# Side-chain swaps in a nanobody against a phage tail assembly protein

The target is a phage tail assembly protein from Prevotellaceae.

Target sequence: MPEKNGVINILVNGKAYPCRSSMGAMLRFKKLTGKEVTEAGENLSEMCTYLFCCVASACKVDGIEFDMDLMSFADNISPEDMMQWSEAISEEPGEDPENDAEADAEKKS

Starting nanobody, numbered sequentially rather than by an antibody scheme: QVQLQESGGGLVQPGGSLRLSCAASGFTFSKTLMYWVRQAPEKGLEWVSTIAEGGDITYYKDSVKGRFTVSRDNAKNTLYLQMNSLKPEDAAQYYCATLRIKGGIIRDYRGQGTQVTVSS

Co-folded model of the target and the binder:
């Protein structure tokens, strides 16, 4: 199982949708914003946009119908909902990369 | 190296006030959304408030709206939570938090937290 980007479900109006980072999510983000994900600010609107892209990509891969555009998604999600998936990811081992200066104390996880 | 350090917690009587602070470093604070979460004993994390990067857009959980005010000072890299009219149900460990995109993955970062105790 990939440990650095877990598969989670996010609730939108009480319905659960898968949410995963992927090349498809990153390409969708660039198409919508004109920016690479690595250039994204961590502001409210771009976080919501990337979350939308992660959900749309995961739904496509999983064969789940997700017929929502960005504005409909944004209208139906709250900052509390955005925190849900963040919580699930932060509980995985190695969620906070160490400084490169710790080569001798490297964790095997 | 995101670092978040909360302070300002303490013991207060019902109806009292506290102001929490969160010193931030290791990222561009002024371009990053920030939020407060809290955790009471034997409970899960509960979202309290979110503030947009410019400080002009704020959101609150319904149970704290009108009593709590989130704010930020981008020149000082500091997030605040003014808590008025405190109730016993507000007692919790309070964390400031942010989301970062790293390698295409959204990660949650929280500080160590500061304890708020409300008792008569």

All structures and binding effects described here are computed predictions, not measurements.

## Mutant 1: A52L+L99P+G104Y

The predicted outcome of A52L+L99P+G104Y is weaker binding, so the starting design remains the reference, the best design so far. There, binder A52 in CDR2 grazes target L44. In CDR3, L99 rests against target M47 and S86, and the G104 backbone hydrogen-bonds to target Y50. The mutant cannot be placed reliably on the target. Proline may distort the loop, or the larger side chains may crowd it.

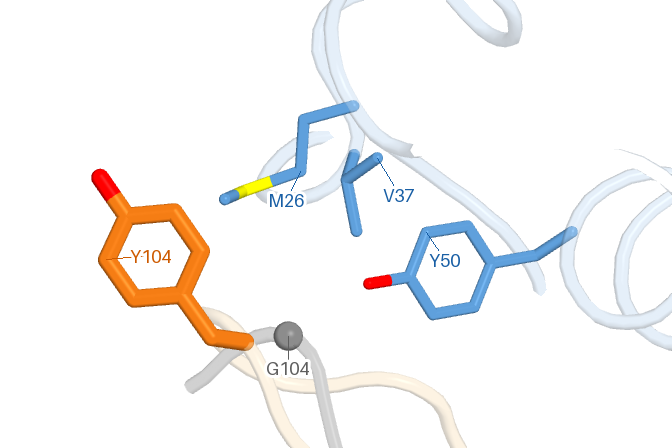
G104Y near target M26, V37 and Y50, with the old side chain in gray, the new one in orange and target residues in blue. Throughout, dashed lines are the polar contacts of just the one model drawn; the discussion ignores those that don't recur across predictions.

## Mutant 2: R100K+G104M+R107K

On this prediction, R100K+G104M+R107K would make binding far weaker. In the reference, binder R100 forms a salt bridge with target E42, G104 bonds to target Y50, and R107 only brushes the target. No dependable pose emerges for the mutant. Both lysines preserve positive charge, so the cause may be the loss of arginine's shape or the added bulk at 104.

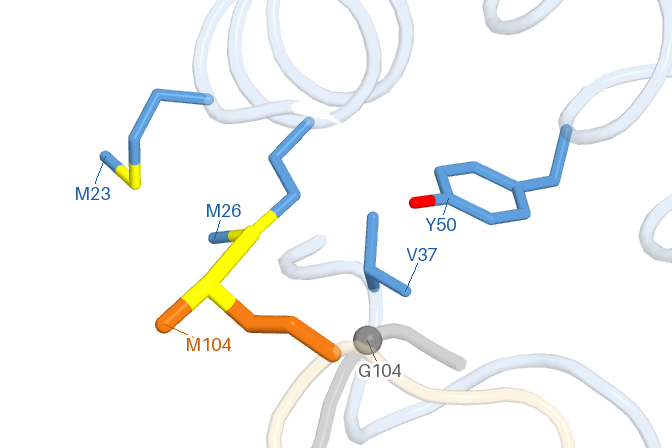
G104M beside target M23, M26, V37 and Y50.

## Mutant 3: K31N+T32S+K102I

Owing to K31N+T32S+K102I, the modelled complex strengthens, and this mutant becomes the reference. The pose shifts, and in CDR1, N31 keeps the backbone hydrogen bond to target N43 while adding one to E42. Binder S32 touches target E42 more lightly than threonine does, and I102 has no lasting contact where lysine skims target P97. Since the new bond joins backbones, the benefit may lie in how the loop sits.

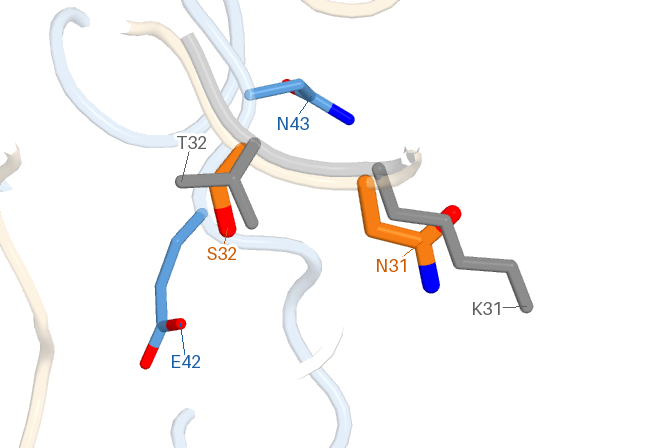
K31N and T32S with target E42 and N43.

## Mutant 4: Y59F+I101T+D108T

Y59F+I101T+D108T in the binder is expected to lower affinity for the target. Binder I101 nestles against target V37, M47 and Y50, a hydrophobic patch that the smaller, polar threonine hardly reaches. That is a plausible cause, since F59 keeps tyrosine's contacts with target L44 and P79. However, the pose also moves, binder T108 trades target S86 for E87 and S90, and binder N31 loses its bond to target N43.

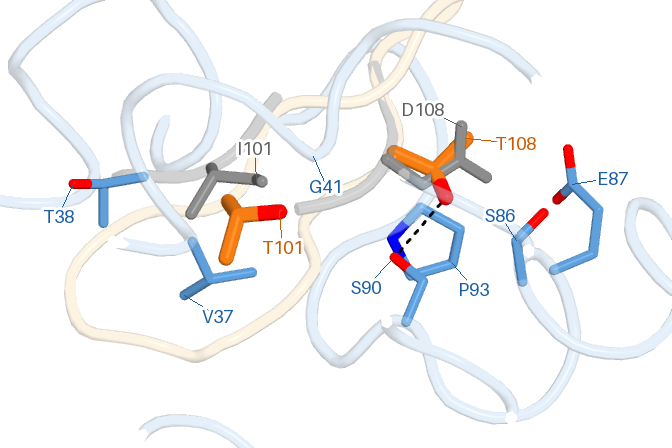
D108T and I101T with target V37, T38, G41, S86, E87 and S90, the old binder laid onto the new pose.

## Mutant 5: S32H+L99I

The computed outcome of S32H+L99I for engagement of the target is a loss. Binder H32 gains a hydrogen bond to target E42, and I99 keeps target M47 while adding S86. Yet in the shifted pose, binder R100 loses its salt bridge to E42, and binder D108 comes close to the like charge of target E87. Local gains seem to be outweighed by costs elsewhere.

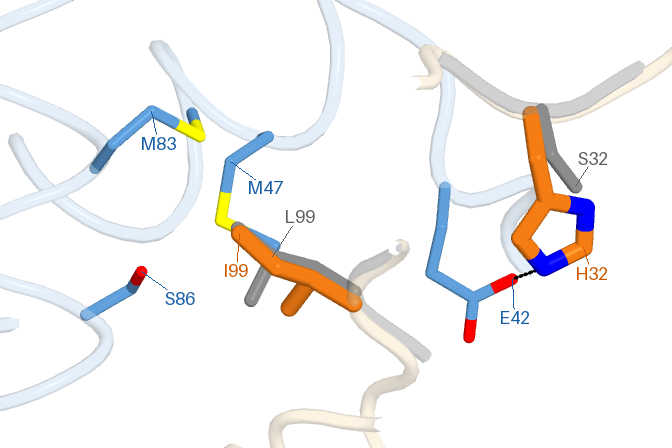
L99I and S32H with target E42, M47, M83 and S86, the old binder laid onto the new pose.

## Mutant 6: G104V+D108K

On this prediction, G104V+D108K would make binding stronger, and both swaps enter the reference. Binder V104 retains the backbone bond to target Y50, adds one to S21, and leans on S22, M23 and M26. Where binder D108 touches target S86, K108 in the shifted pose forms a salt bridge with E87, lies along S90 to E92, and pairs its backbone with that of E91. A positive charge probably suits this acidic stretch better than a negative one. Binder Y35 also gains a hydrogen bond to target E87.

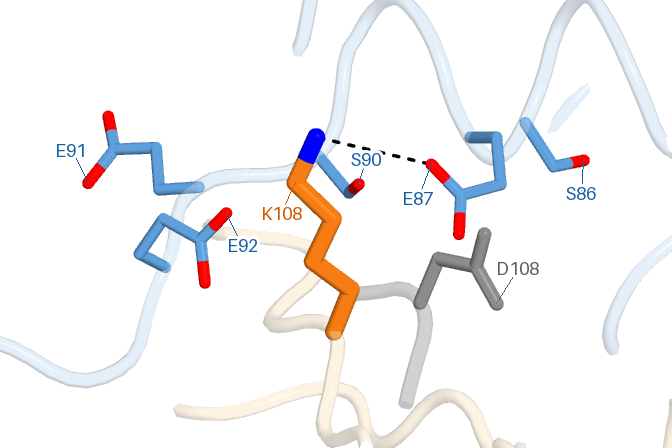
D108K among target S86, E87, S90, E91 and E92.

## Mutant 7: Y35T+A52S+R100Y

With Y35T+A52S+R100Y, the predicted complex weakens sharply. In the reference, binder Y35 engages target M83 and E87, A52 touches target L44, and R100 pairs with target E42. The mutant has no trustworthy pose to inspect. Threonine probably lacks the reach needed at 35, and tyrosine cannot supply the charge at 100.

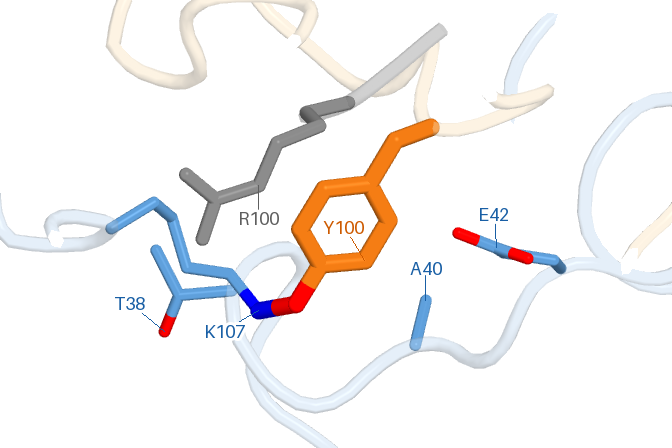
R100Y with target T38, A40, E42 and K107.

## Mutant 8: Y59N+R100G+I101Y

Y59N+R100G+I101Y is expected to reduce affinity. Binder G100 has no side chain to pair with target E42, and N59 keeps target P79 but lets go of L44. Binder Y101 still meets target V37 and Y50 and bonds to the G41 backbone, but gives up M47, as does binder L99. The new hydrogen bond apparently cannot repay the lost salt bridge and hydrophobic contact.

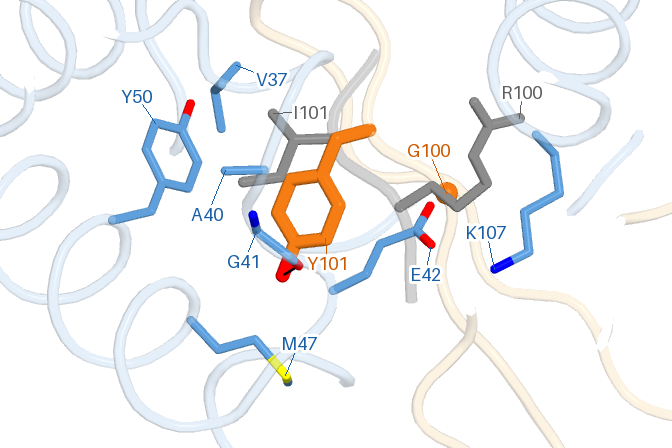
I101Y and R100G with target V37, G41, E42, M47, Y50 and K107.

## Mutant 9: A52S+V104G

The predicted outcome of A52S+V104G is an improvement, and the reference takes on both swaps. Binder S52 touches target L44 just as alanine does. Restoring G104 keeps the backbone bond to target Y50 but gives up S21, S22, M23 and M26, so the contacts do not explain the gain. The result does suggest that D108K matters more than G104V in mutant 6, although neither is tested alone.

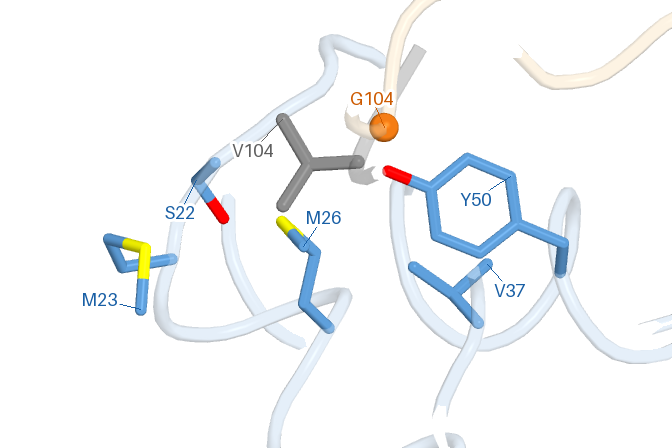
V104G with target S22, M23, M26, V37 and Y50.

## Mutant 10: S52G+G104A+I106T

On this prediction, S52G+G104A+I106T would make binding much weaker. Binder G52 loses hold of target L44, and A104 lacks the backbone bond to target Y50. Binder T106 keeps target S90 and the backbone pairing with E91, but sheds isoleucine's contacts with M47, Y50 and I89. As at 101, threonine seems too small and polar to cover this hydrophobic surface.

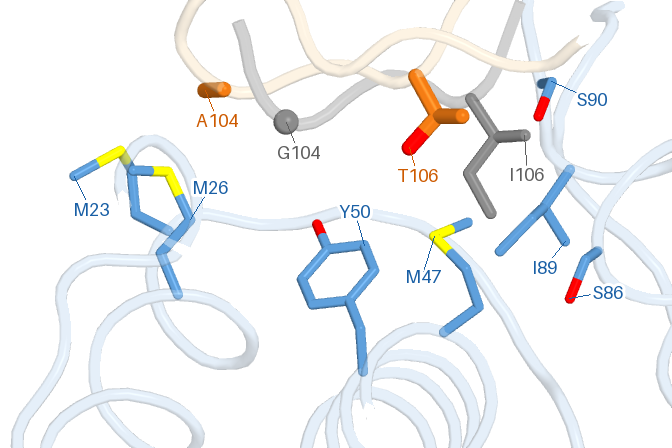
I106T and G104A with target M23, M26, M47, Y50, I89 and S90.

## Mutant 11: L33F+I105L+K108L

Owing to L33F+I105L+K108L, the modelled complex weakens. Binder F33 keeps leucine's contacts and extends to target M82, while L105 loses isoleucine's contact with target E91. Binder L108 settles on target M83 and E87, abandoning lysine's hold on S90 to E92. The pose shifts, and binder Y35 loses its bond to target E87. Releasing the acidic stretch probably costs more than the larger ring adds.

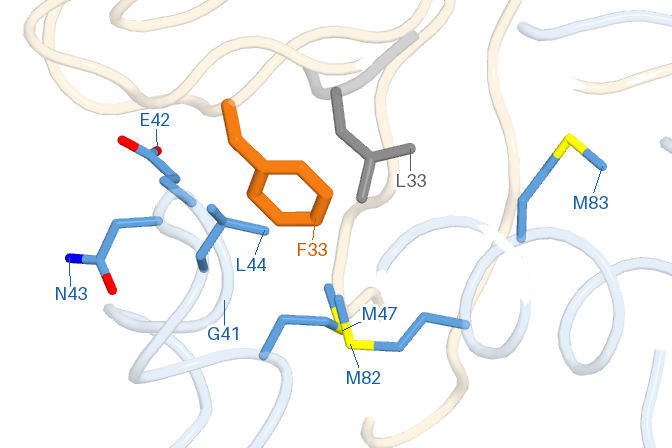
L33F with target E42, N43, L44, M47 and M82.

## Mutant 12: I101W+G104M

I101W+G104M in the binder is expected to lower affinity greatly. Binder W101 keeps target V37 and Y50 and gains backbone hydrogen bonds, but exchanges M47 for A40. Binder M104 reaches target M26 and lacks glycine's bond to Y50. Nearby, binder R100 loses its salt bridge and sits close to the positive target K107, while binder N31 loses its bond to target N43. The added bulk appears to unsettle neighbouring contacts.

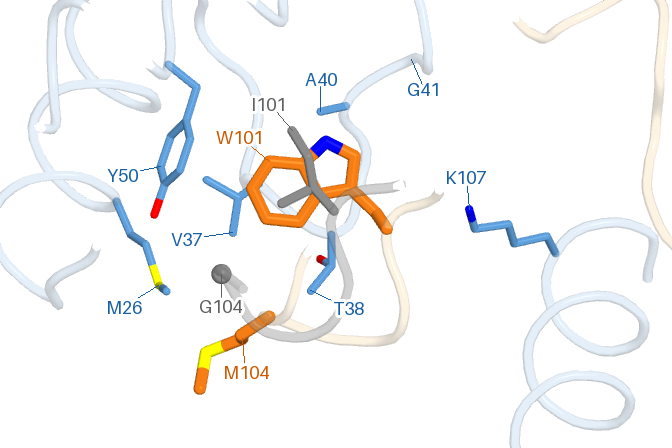
I101W and G104M with target M26, V37, A40, Y50 and K107.

## Mutant 13: Y59F+I101R

The computed outcome of Y59F+I101R is a large loss of binding. Binder F59 keeps target P79 and adds L44, so suspicion falls on R101, which bonds to the target G41 backbone but leaves M47. Binder I106 also loses M47, and binder R100 no longer forms its salt bridge with target E42. Even on an acidic target, positive charge seems misplaced over a hydrophobic patch.

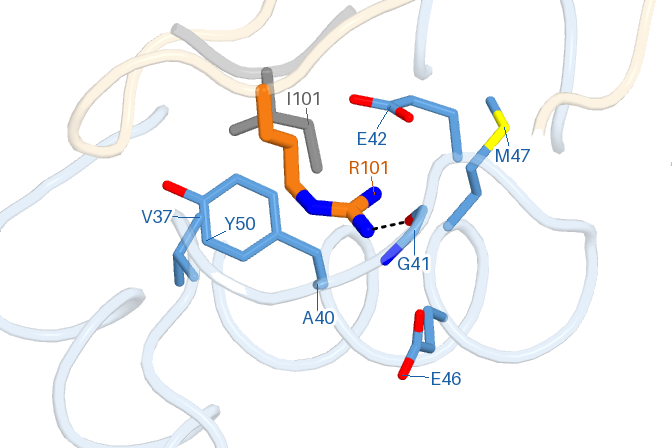
I101R with target V37, A40, G41, E42, M47 and Y50.

## Mutant 14: I57L+R100H

On this prediction, I57L+R100H would make binding weaker. Binder L57 only skims target L44, which isoleucine sits against. Binder H100 still touches target E42 but forms no salt bridge, as fits a shorter, mostly neutral side chain. The shifted pose brings hydrogen bonds from binder S32 to target E42 and from binder I101 to target G41, apparently too little to compensate.

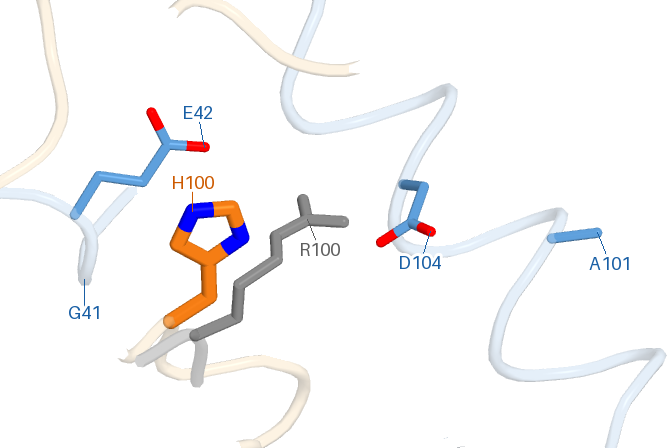
R100H with target G41, E42, A101 and D104.

## Mutant 15: G104Y+K108L

Owing to G104Y+K108L, the predicted complex weakens severely. Binder Y104 keeps the backbone bond to target Y50 and adds contact with S21 and M26, so its own contacts show no obvious defect. As in mutant 11, binder L108 leaves target S90 to E92 for M83 and E87, the pose moves, and binder Y35 loses its bond to E87. The repetition implicates K108L, though tyrosine may add to the cost.

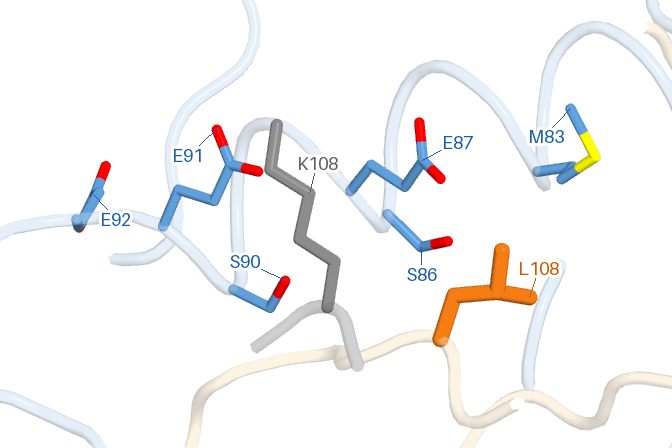
K108L with target M83, S86, E87, S90, E91 and E92.

## Mutant 16: S32D+Y35T

S32D+Y35T is expected to lower affinity by a wide margin. The mutant has no reliable placement, so any explanation rests on the reference. There, binder S32 brushes target E42, which could repel an aspartate. Threonine at 35 removes the ring that lies against target M83 and E87, and the same swap accompanies the large loss in mutant 7.

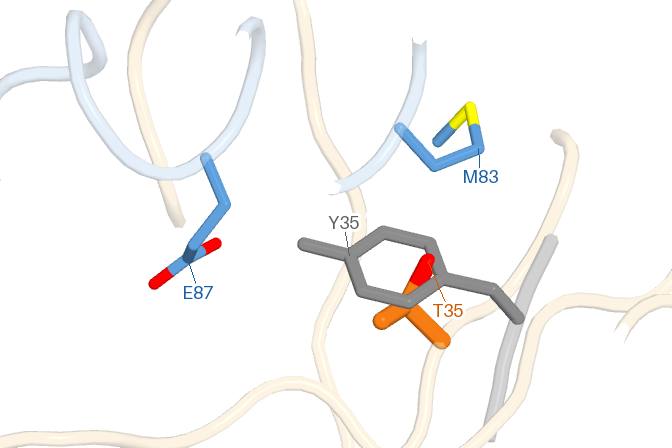
Y35T with target M83 and E87.

## The resulting design: K31N+T32S+A52S+K102I+D108K

Mutant 9 is the best design overall. It is predicted to bind far better than the start, with moderate confidence in its modelled interface.

Final sequence: QVQLQESGGGLVQPGGSLRLSCAASGFTFSNSLMYWVRQAPEKGLEWVSTISEGGDITYYKDSVKGRFTVSRDNAKNTLYLQMNSLKPEDAAQYYCATLRIIGGIIRKYRGQGTQVTVSS

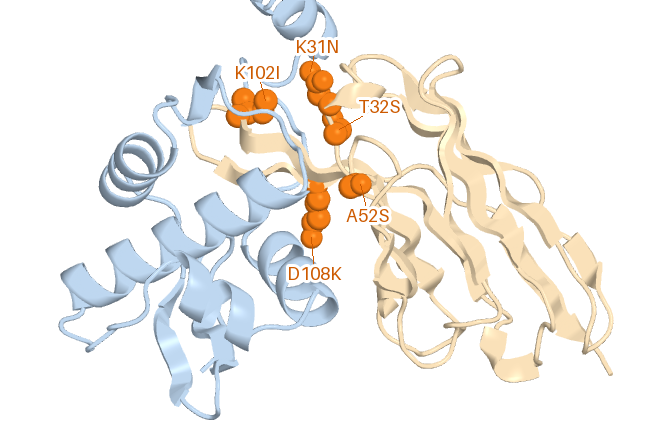
The whole final complex, with the target in pale blue, the binder in pale orange and side chains that differ from the start as orange spheres.

## What this target wants from a binder

Every mutant combines swaps, so preferences at single positions are inferences. The predictions favor medium-sized aliphatic side chains over the hydrophobic patch around target M47 and Y50, supplied by binder L33, L99, I101 and I106. They also favor tyrosine at binder 35, with its ring against target M83 and a hydrogen bond to E87.

Around this core, they favor positive side chains facing the target's acids. Binder R100 pairs with target E42, and every mutant replacing it fares worse. Binder R107, K108 and R110 line the target's E87 to D96 stretch, and binder K61 pairs with target E80. Backbone bonds from binder N31 and L33 hold the target loop at N43 and E42, and binder G104 bonds to target Y50. Glycine is the safest choice at 104, though valine appears tolerated.

The predictions argue against polar, charged or bulky aromatic replacements at binder 101, threonine at 35 or 106, and aspartate or leucine at 108. They also disfavor swaps that add a local contact while breaking the salt bridge to target E42 or uncovering target M47.